Client: How can a small helical binder grip a site where exposed hydrophobic side chains sit among charges and backbone polar groups? The target is a DUF4468 domain-containing protein from Chryseobacterium.

Target sequence: MMKNLLALFLFIYSISFAQKSQIESKVTFSDNRTVDAKIPFITNLFDSNQIDEITISDRKVKILENGQAIKYQPSEIQKIEFVDLKGKPRVFIYFPLESTKTLVELVYDGRKIKWLKAYRRHGYDGSTLTSDVLYKGDIRQPLSLFVNNRKKLKELTADKPELEPLIENINYNRLKEEDLIDLLKRYDE

Starting minibinder, 93 residues: SEQEEAEIRFVFRGTRESLQRAEDPEYVARRLRKASEIIRYEALRRLAERKAREFEELARSGLPEDEIDKRLFRLFQEVFRGLEELDREVRRR

Predicted complex (target, then binder):
Amino acid sequence: MMKNLLALFLFIYSISFAQKSQIESKVTFSDNRTVDAKIPFITNLFDSNQIDEITISDRKVKILENGQAIKYQPSEIQKIEFVDLKGKPRVFIYFPLESTKTLVELVYDGRKIKWLKAYRRHGYDGSTLTSDVLYKGDIRQPLSLFVNNRKKLKELTADKPELEPLIENINYNRLKEEDLIDLLKRYDE
Amino acid sequence: SEQEEAEIRFVFRGTRESLQRAEDPEYVARRLRKASEIIRYEALRRLAERKAREFEELARSGLPEDEIDKRLFRLFQEVFRGLEELDREVRRR
């Protein structure tokens, strides 16, 4: 009994060393004010260069101003911009058509179509789940392993049937961001 | 036990995150090997080690990308199935 509790504690303790840090960001509030501030974050336990987006897509948005943490409702934030630990520019926005309770990531912002990622925590294992969604105006189109993505993308972009070969060539099982962004940019042309 | 359940969830978390982020098989293998170094539940450790080798073999296979993707997805399914079987075994005891 005592040995099992100690072993459980040591195991939990050994995996609890996820790194916490701060990242320079530009925060635009709902009233269009912009400030330079720091955003606290944690990293993936197995990859210290991978930001865990759940800390930015939380029900309260924590922003560090002059060393003091201030919590905002997502509706008080228009967007947060930063460069992640891999050098990639990231944009999180309040997009109430998708979520009134959290910010979502804006992966691609085109003239006709947007690509968003929503983040949530898995109830069993605590992993950060990602939902990919495209918006063409108010038309919402999820992308996932449980959707016929080729068919749905062909329907969404039916006014440009020349894109069908590109849609067929995208690997939806191991989606590379650049491949989908290239498709969406061509659609927006 | 609670430790065995916690260890199973730990491997679930790492595996699900690798799938969500579309990680390459070499990267997935590395995650599984790191996990196996701290796992005490022997059946789980052996599963993680075996699957890490399978992901490594896929990474150096030289197969066309579409074949790698099909096999990669199958390997993820096998990891999840194996984790579910171990979870049921631990909960039954």
């Amino acid at each position: 009994m005592m040995k099992n509790l100690l072993a459980l504690f040591l195991f939990i303790y050994s995996i609890s060393f996820a790194q916490k840090s701060q990242i320079e960001s530009k925060v635009t509030f709902s009233d269009n004010r912009t400030v330079d501030a720091k955003i606290p974050f944690i990293t993936n336990l197995f990859d210290s260069n991978q930001i865990d987006e759940i800390t930015i897509s939380d029900r309260k948005v924590k922003i560090l101003e002059n060393g003091q943490a201030i919590k905002y409702q997502p509706s008080e934030i228009q967007k947060i911009e930063f460069v992640d630990l891999k050098g990639k520019p990231r944009v999180f926005i309040y997009f109430p058509l998708e979520s009134t309770k959290t910010l979502v990531e804006l992966v691609y912002d085109g003239r006709k179509i947007k690509w968003l990622k929503a983040y949530r925590r898995h109830g069993y294992d605590g992993s950060t789940l990602t939902s990919d969604v495209l918006y063409k105006g108010d038309i919402r189109q999820p992308l996932s392993l449980f959707v016929n993505n080729r068919k749905k993308l062909k329907e969404l972009t039916a006014d440009k049937p020349e894109l069908e070969p590109l849609i067929e060539n995208i690997n939806y099982n191991r989606l590379k961001e650049e491949d989908l962004i290239d498709l969406l940019k061509r659609y927006d042309e | 036990s609670e430790q065995e359940e916690a260890e199973i969830r730990f491997v679930f978390r790492g595996t699900r995150e690798s799938l969500q982020r579309a990680e390459d098989p070499e990267y997935v293998a590395r995650r599984l090997r790191k996990a196996s170094e701290i796992i005490r539940y022997e059946a789980l450790r052996r599963l993680a080690e075996r699957k890490a080798r399978e992901f490594e073999e896929l990474a150096r296979s030289g197969l066309p990308e579409d074949e790698i993707d099909k096999r990669l997805f199958r390997l993820f399914q096998e990891v999840f199935r194996g984790l579910e079987e171990l979870d049921r075994e631990v909960r039954r005891r």

Consultant: Each side chain has to suit its own patch of that surface. All the structures and binding effects we discuss are computed, not measured.

Client: In the first trial, does E7L/R31L hold onto the target as well as the starting design?

Consultant: No, it is predicted to hold far less well. Originally, binder Glu7 in helix 1 lies against target Phe11, while Arg31 in helix 2 hydrogen-bonds to target Asn44 and touches Phe46. Leucine cannot make that bond, but the variant has no reliable pose, and neither substitution can be singled out.

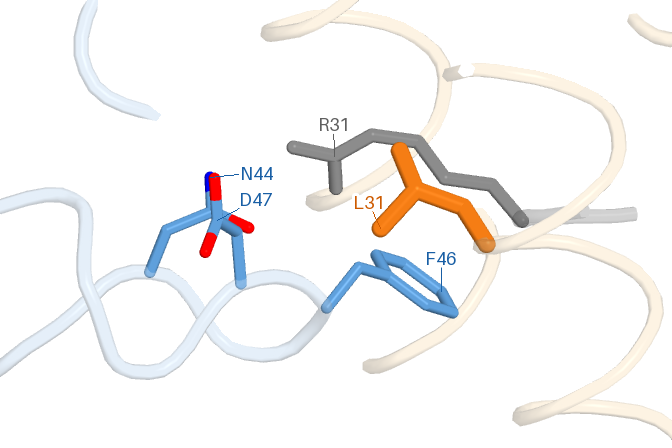
R31L near target Asn44, Phe46 and Asp47, with the old side chain gray, the new one orange and target residues blue. In every panel, a dashed line is a polar contact in that particular model; some don't hold up in repeat predictions, and the text doesn't count them.

Client: Does D69W, in helix 4, disrupt association?

Consultant: Yes, modelled association weakens. Binder Asp69 hydrogen-bonds to target Asn171 and forms a salt bridge with Arg174. Tryptophan may be too bulky for that polar loop, though its placement is uncertain.

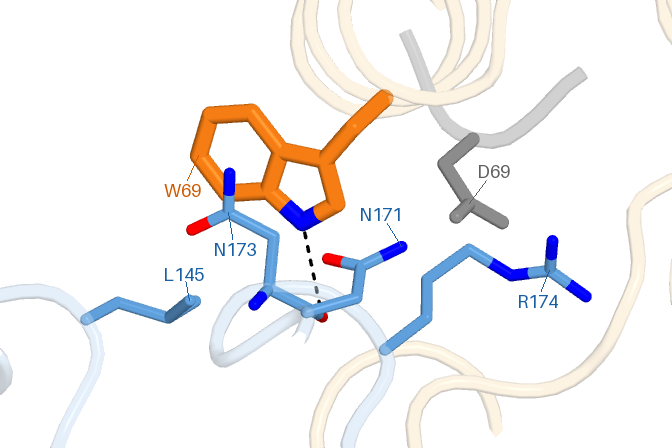
D69W beside target Asn171, Asn173 and Arg174.

Client: Does R21N, in helix 1, lose or gain affinity?

Consultant: It loses a great deal of predicted affinity. Binder Arg21 touches target Gln50 and pairs with Glu53. The variant cannot be placed confidently, but short, neutral asparagine would forfeit that salt bridge.

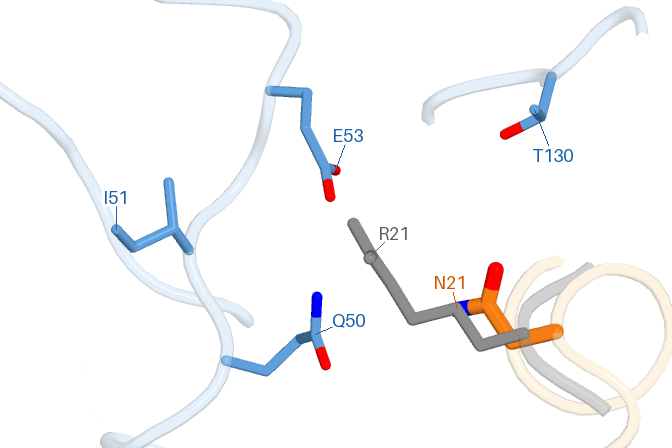
R21N near target Gln50 and Glu53.

Client: Does F12N, in the same helix, hold on as well as before?

Consultant: Yes, about as well in the prediction. Binder Phe12 rests against target Tyr124 and Asp125, whereas asparagine hydrogen-bonds to Asp125. Binder Ala35 also gains contact with target Phe46. These changes may balance out, and the starting design stays.

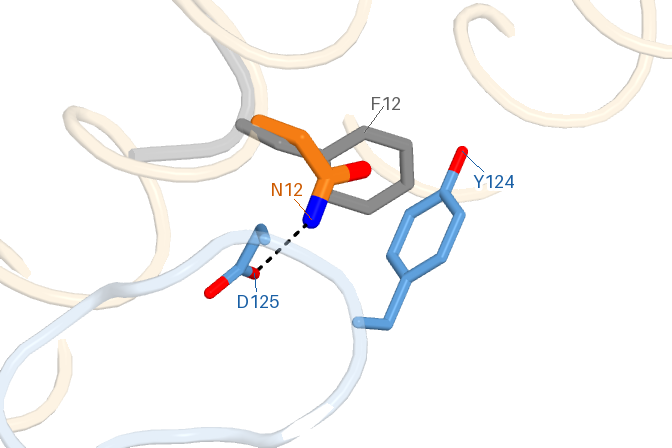
F12N beside target Tyr124 and Asp125.

Client: Does neighboring R13K disrupt association?

Consultant: No, it is predicted to promote it. Both side chains lie along target Asp125, Gly126 and Ser127, but lysine avoids arginine's close approach to target Arg121, probably easing repulsion between positive charges. R13K is carried forward in the best design so far.

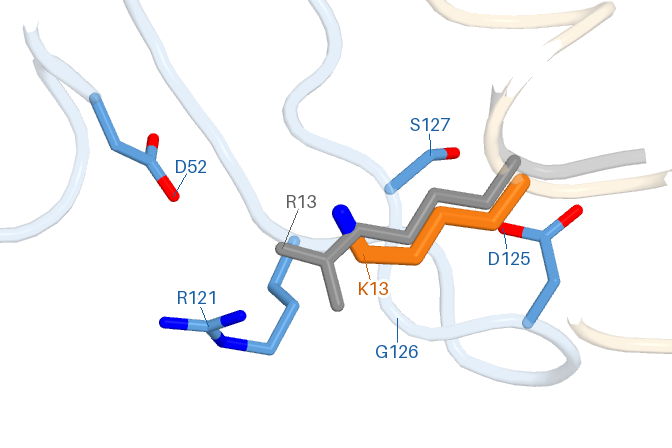
R13K with target Arg121, Asp125, Gly126 and Ser127.

Client: Does adding E17Q, in helix 1, lose or gain affinity?

Consultant: Predicted affinity falls. Binder Glu17 touches target Ser127 and hydrogen-bonds to the backbone of Thr128. Glutamine keeps only the Ser127 contact, so the missing bond may matter. Binder Lys13 also ends up near target Arg121, and binder Arg31 loses its packing against target Phe46.

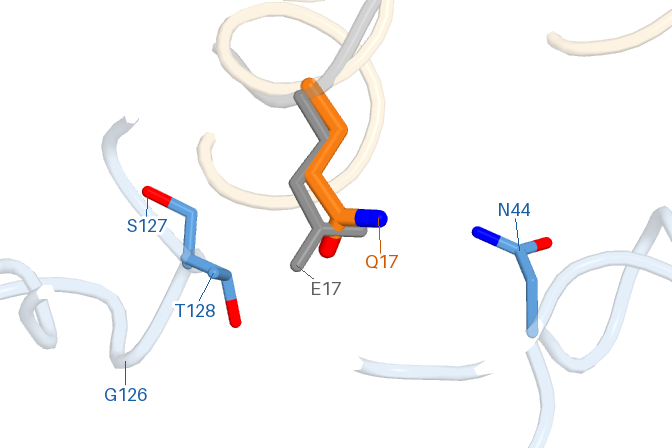
E17Q near target Asn44, Ser127 and Thr128.

Client: Does E7V/F10W, both in helix 1, still hold on as well?

Consultant: No, its computed hold is far weaker, with no dependable pose. Beforehand, binder Glu7 touches target Phe11, and binder Phe10 nestles among target Phe11, Ile15, Leu45 and Phe46. Tryptophan might crowd that cluster, and valine suits helices poorly, but the trial cannot separate these effects.

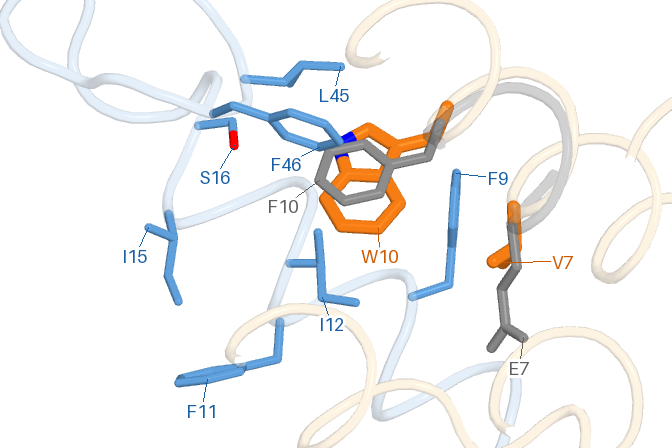
E7V/F10W with target Phe11, Ile15, Leu45 and Phe46.

Client: Does A6G disrupt association?

Consultant: Yes, severely, according to the prediction. Binder Ala6, early in helix 1, leans on target Phe11. Glycine removes the methyl group and may loosen the helix, though there is no trustworthy pose to confirm this.

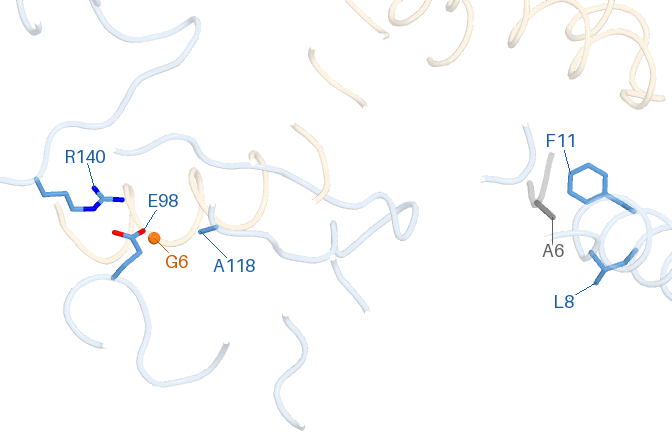
A6G laid onto the earlier design's pose, near target Leu8 and Phe11.

Client: Does R9M, one turn along, lose or gain affinity?

Consultant: It loses predicted affinity. Binder Arg9 touches target Tyr124, and methionine touches Asp125 too, so local contacts don't explain the loss. Elsewhere, binder Gln3, Phe10 and Arg31 lose packing against target Ala7, Phe11 and Phe46, respectively, and binder Lys13 approaches target Arg121.

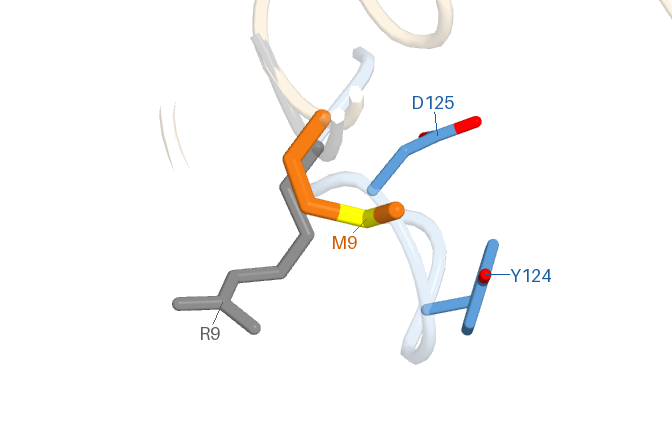
R9M beside target Tyr124 and Asp125.

Client: Does R9K/K13W hold on as well as the best design so far?

Consultant: No, it is expected to hold far less well. Binder Arg9 and Lys13 lie along the target stretch from Tyr124 to Ser127. Lysine shortens the reach at 9, and tryptophan puts uncharged bulk at 13. Either could hurt, and the variant's pose is unresolved.

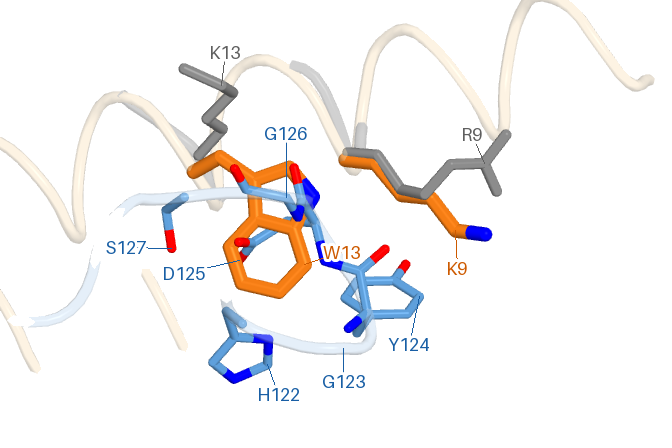
R9K/K13W laid onto the earlier design's pose, beside target His122 through Ser127.

Client: Does D69S disrupt association?

Consultant: No, modelled association is essentially unaffected. Serine keeps the hydrogen bond to target Asn171 and touches Arg174 without a salt bridge, suggesting that the charge is dispensable here. With no clear gain, the binder keeps Asp69.

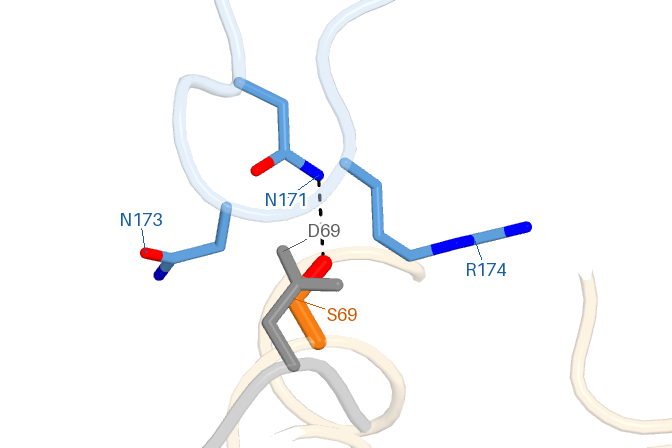
D69S beside target Asn171, Asn173 and Arg174.

Client: And does D69Y lose or gain affinity?

Consultant: Computed affinity drops. Tyrosine rests against target Asn173 and Arg174, giving up both the Asn171 hydrogen bond and the salt bridge. Binder Tyr27 also loses its bond to target Asp47. Alongside serine and tryptophan, this suggests that position 69 suits a small polar residue.

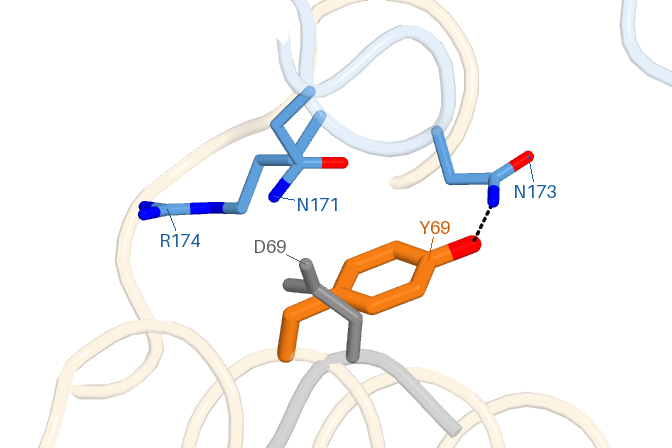
D69Y beside target Asn171, Asn173 and Arg174.

Client: Does R16K/R40S keep the same hold?

Consultant: No, the predicted hold is much weaker, and the pose is uncertain. Binder Arg16 in helix 1 forms a salt bridge with target Asp125 and contacts His122, Ser127 and Leu129. Arg40, in a binder loop, only grazes target Ala7 and Leu10. That makes R16K the likelier cause, but no trial isolates it.

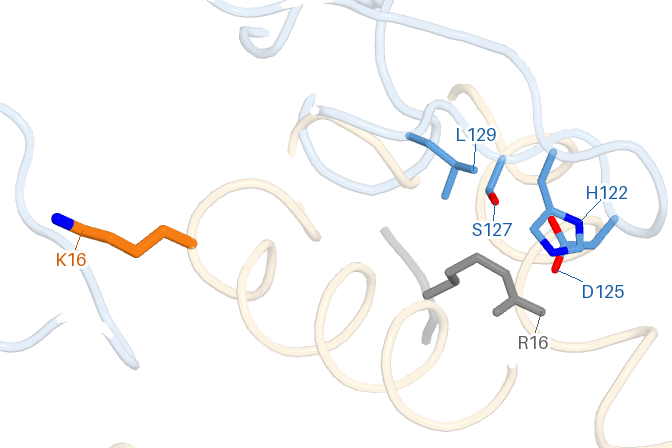
R16K laid onto the earlier design's pose, among target His122, Asp125, Ser127 and Leu129.

Client: Does E17D disrupt association?

Consultant: Yes, predicted association weakens. Aspartate retains glutamate's charge, its contact with target Ser127 and its bond to the Thr128 backbone, so the contacts offer no explanation. Perhaps the shorter side chain makes that bond with poorer geometry.

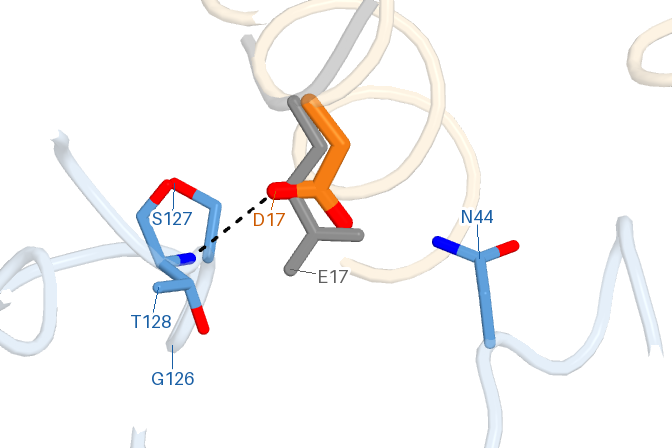
E17D near target Asn44, Ser127 and Thr128.

Client: Does A22G, in the loop after helix 1, lose or gain affinity?

Consultant: It gains predicted affinity. Binder Ala22 contacts target Arg174, while glycine merely brushes Asn173 and Arg174. Binder Leu19 and Phe73 gain packing against target Leu145 and Phe146, respectively, although binder Arg31 loses its packing against target Phe46. A more flexible loop may let the helices settle better. A22G is kept alongside R13K.

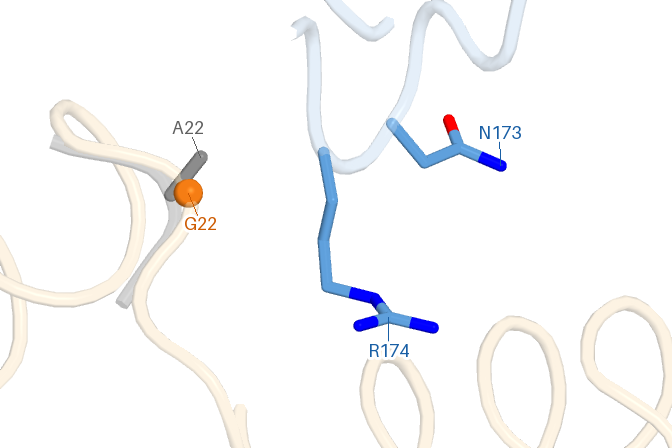
A22G beside target Asn173 and Arg174.

Client: Does F10L/R31F hold on as well as that design?

Consultant: Yes, and it is predicted to hold even better. Binder Leu10 keeps only target Phe46 from the cluster that Phe10 touches. Binder Phe31 settles against Phe46, where Arg31 only skims it and Asn44. Binder Ile38 joins them, and binder Glu17 gains a hydrogen bond to target Asn44, while binder Glu2 and Gln3 lose contacts near the target's N-terminus. Enclosing Phe46 in nonpolar groups may explain the gain, though neither substitution earns credit alone. Both are carried forward.

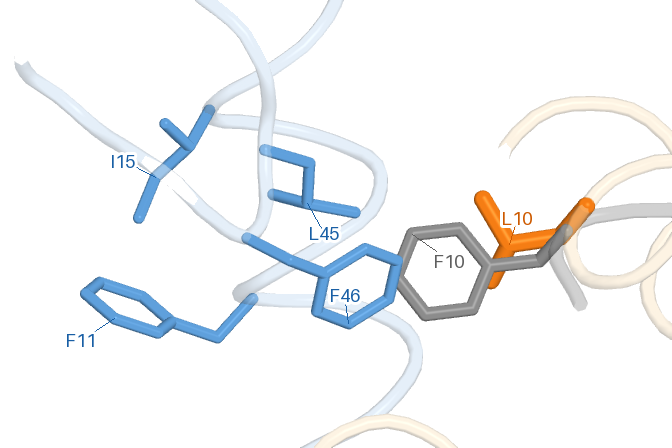
F10L with target Phe11, Ile15, Leu45 and Phe46.

Client: Does L19M/K34M disrupt association?

Consultant: No, computed association is about the same. In helix 1, binder Met19 has less contact with target Leu145 than leucine does. In helix 2, binder Met34 still touches target Phe46 but lacks lysine's hydrogen bond to its backbone. A new salt bridge from binder Glu65 to target Arg174 may compensate. Neither substitution is kept.

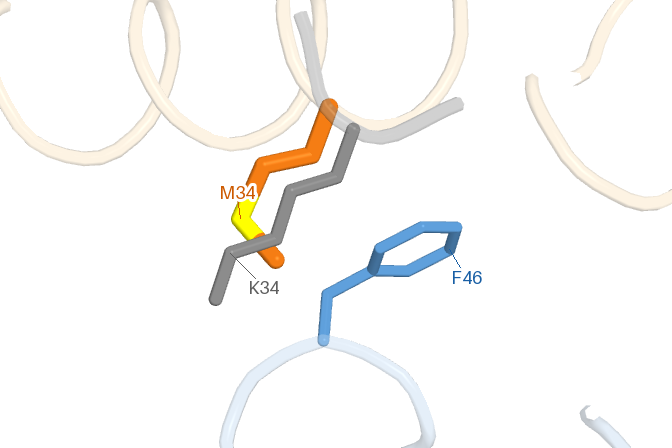
K34M beside target Phe46.

Client: Does K13R/I38A lose or gain affinity?

Consultant: It loses predicted affinity. Binder Arg13 again sits near positively charged target Arg121, and Ala38 in helix 2 touches target Phe11 instead of Phe46. The pose shifts, separating binder Lys34 from target Phe46 and binder Arg9 from target Asp125. Repulsion fits the earlier R13K trial, but the smaller side chain at 38 may contribute too.

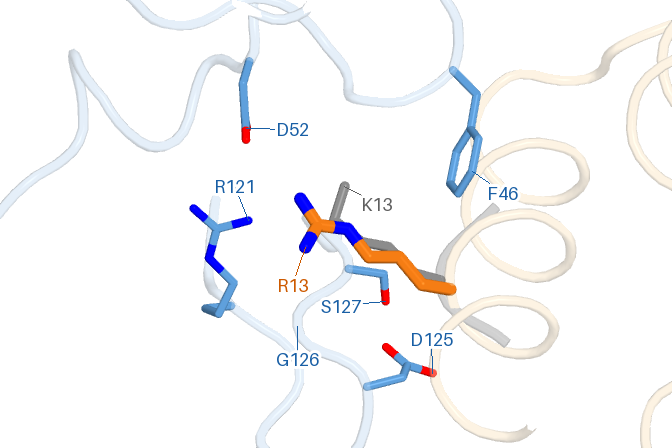
K13R with target Arg121, Asp125, Gly126 and Ser127.

Client: Which design is best overall?

Consultant: F10L/R13K/A22G/R31F, which is predicted to bind far better than the start and has a confidently modelled interface.

Final sequence: SEQEEAEIRLVFKGTRESLQRGEDPEYVARFLRKASEIIRYEALRRLAERKAREFEELARSGLPEDEIDKRLFRLFQEVFRGLEELDREVRRR

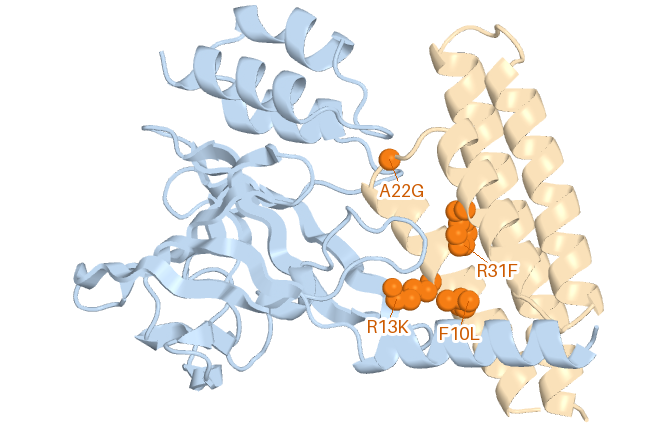
The final complex, with the target pale blue, the binder pale orange and side chains that differ from the start as orange spheres.

Client: So what does this target want from a binder?

Consultant: The predictions favor a nonpolar enclosure for target Phe46, built from binder Leu10, Phe31, Ala35 and Ile38. Along the target stretch from His122 to Thr130, they favor long polar side chains on helix 1: Arg9, Lys13, Glu17 and probably Arg16, with Gln20 adding an untested backbone bond. They also favor glycine at binder position 22, arginine over asparagine at 21, and a small hydrogen-bonding residue at 69. Positions 12, 19 and 34 tolerate the substitutions tried.

On the binder, the predictions argue against arginine at 13, aromatic bulk at 69, glycine at 6, and shortening or neutralizing Glu17. Replacing Glu7 with a hydrophobic residue also calls for caution, although that evidence comes only from paired substitutions.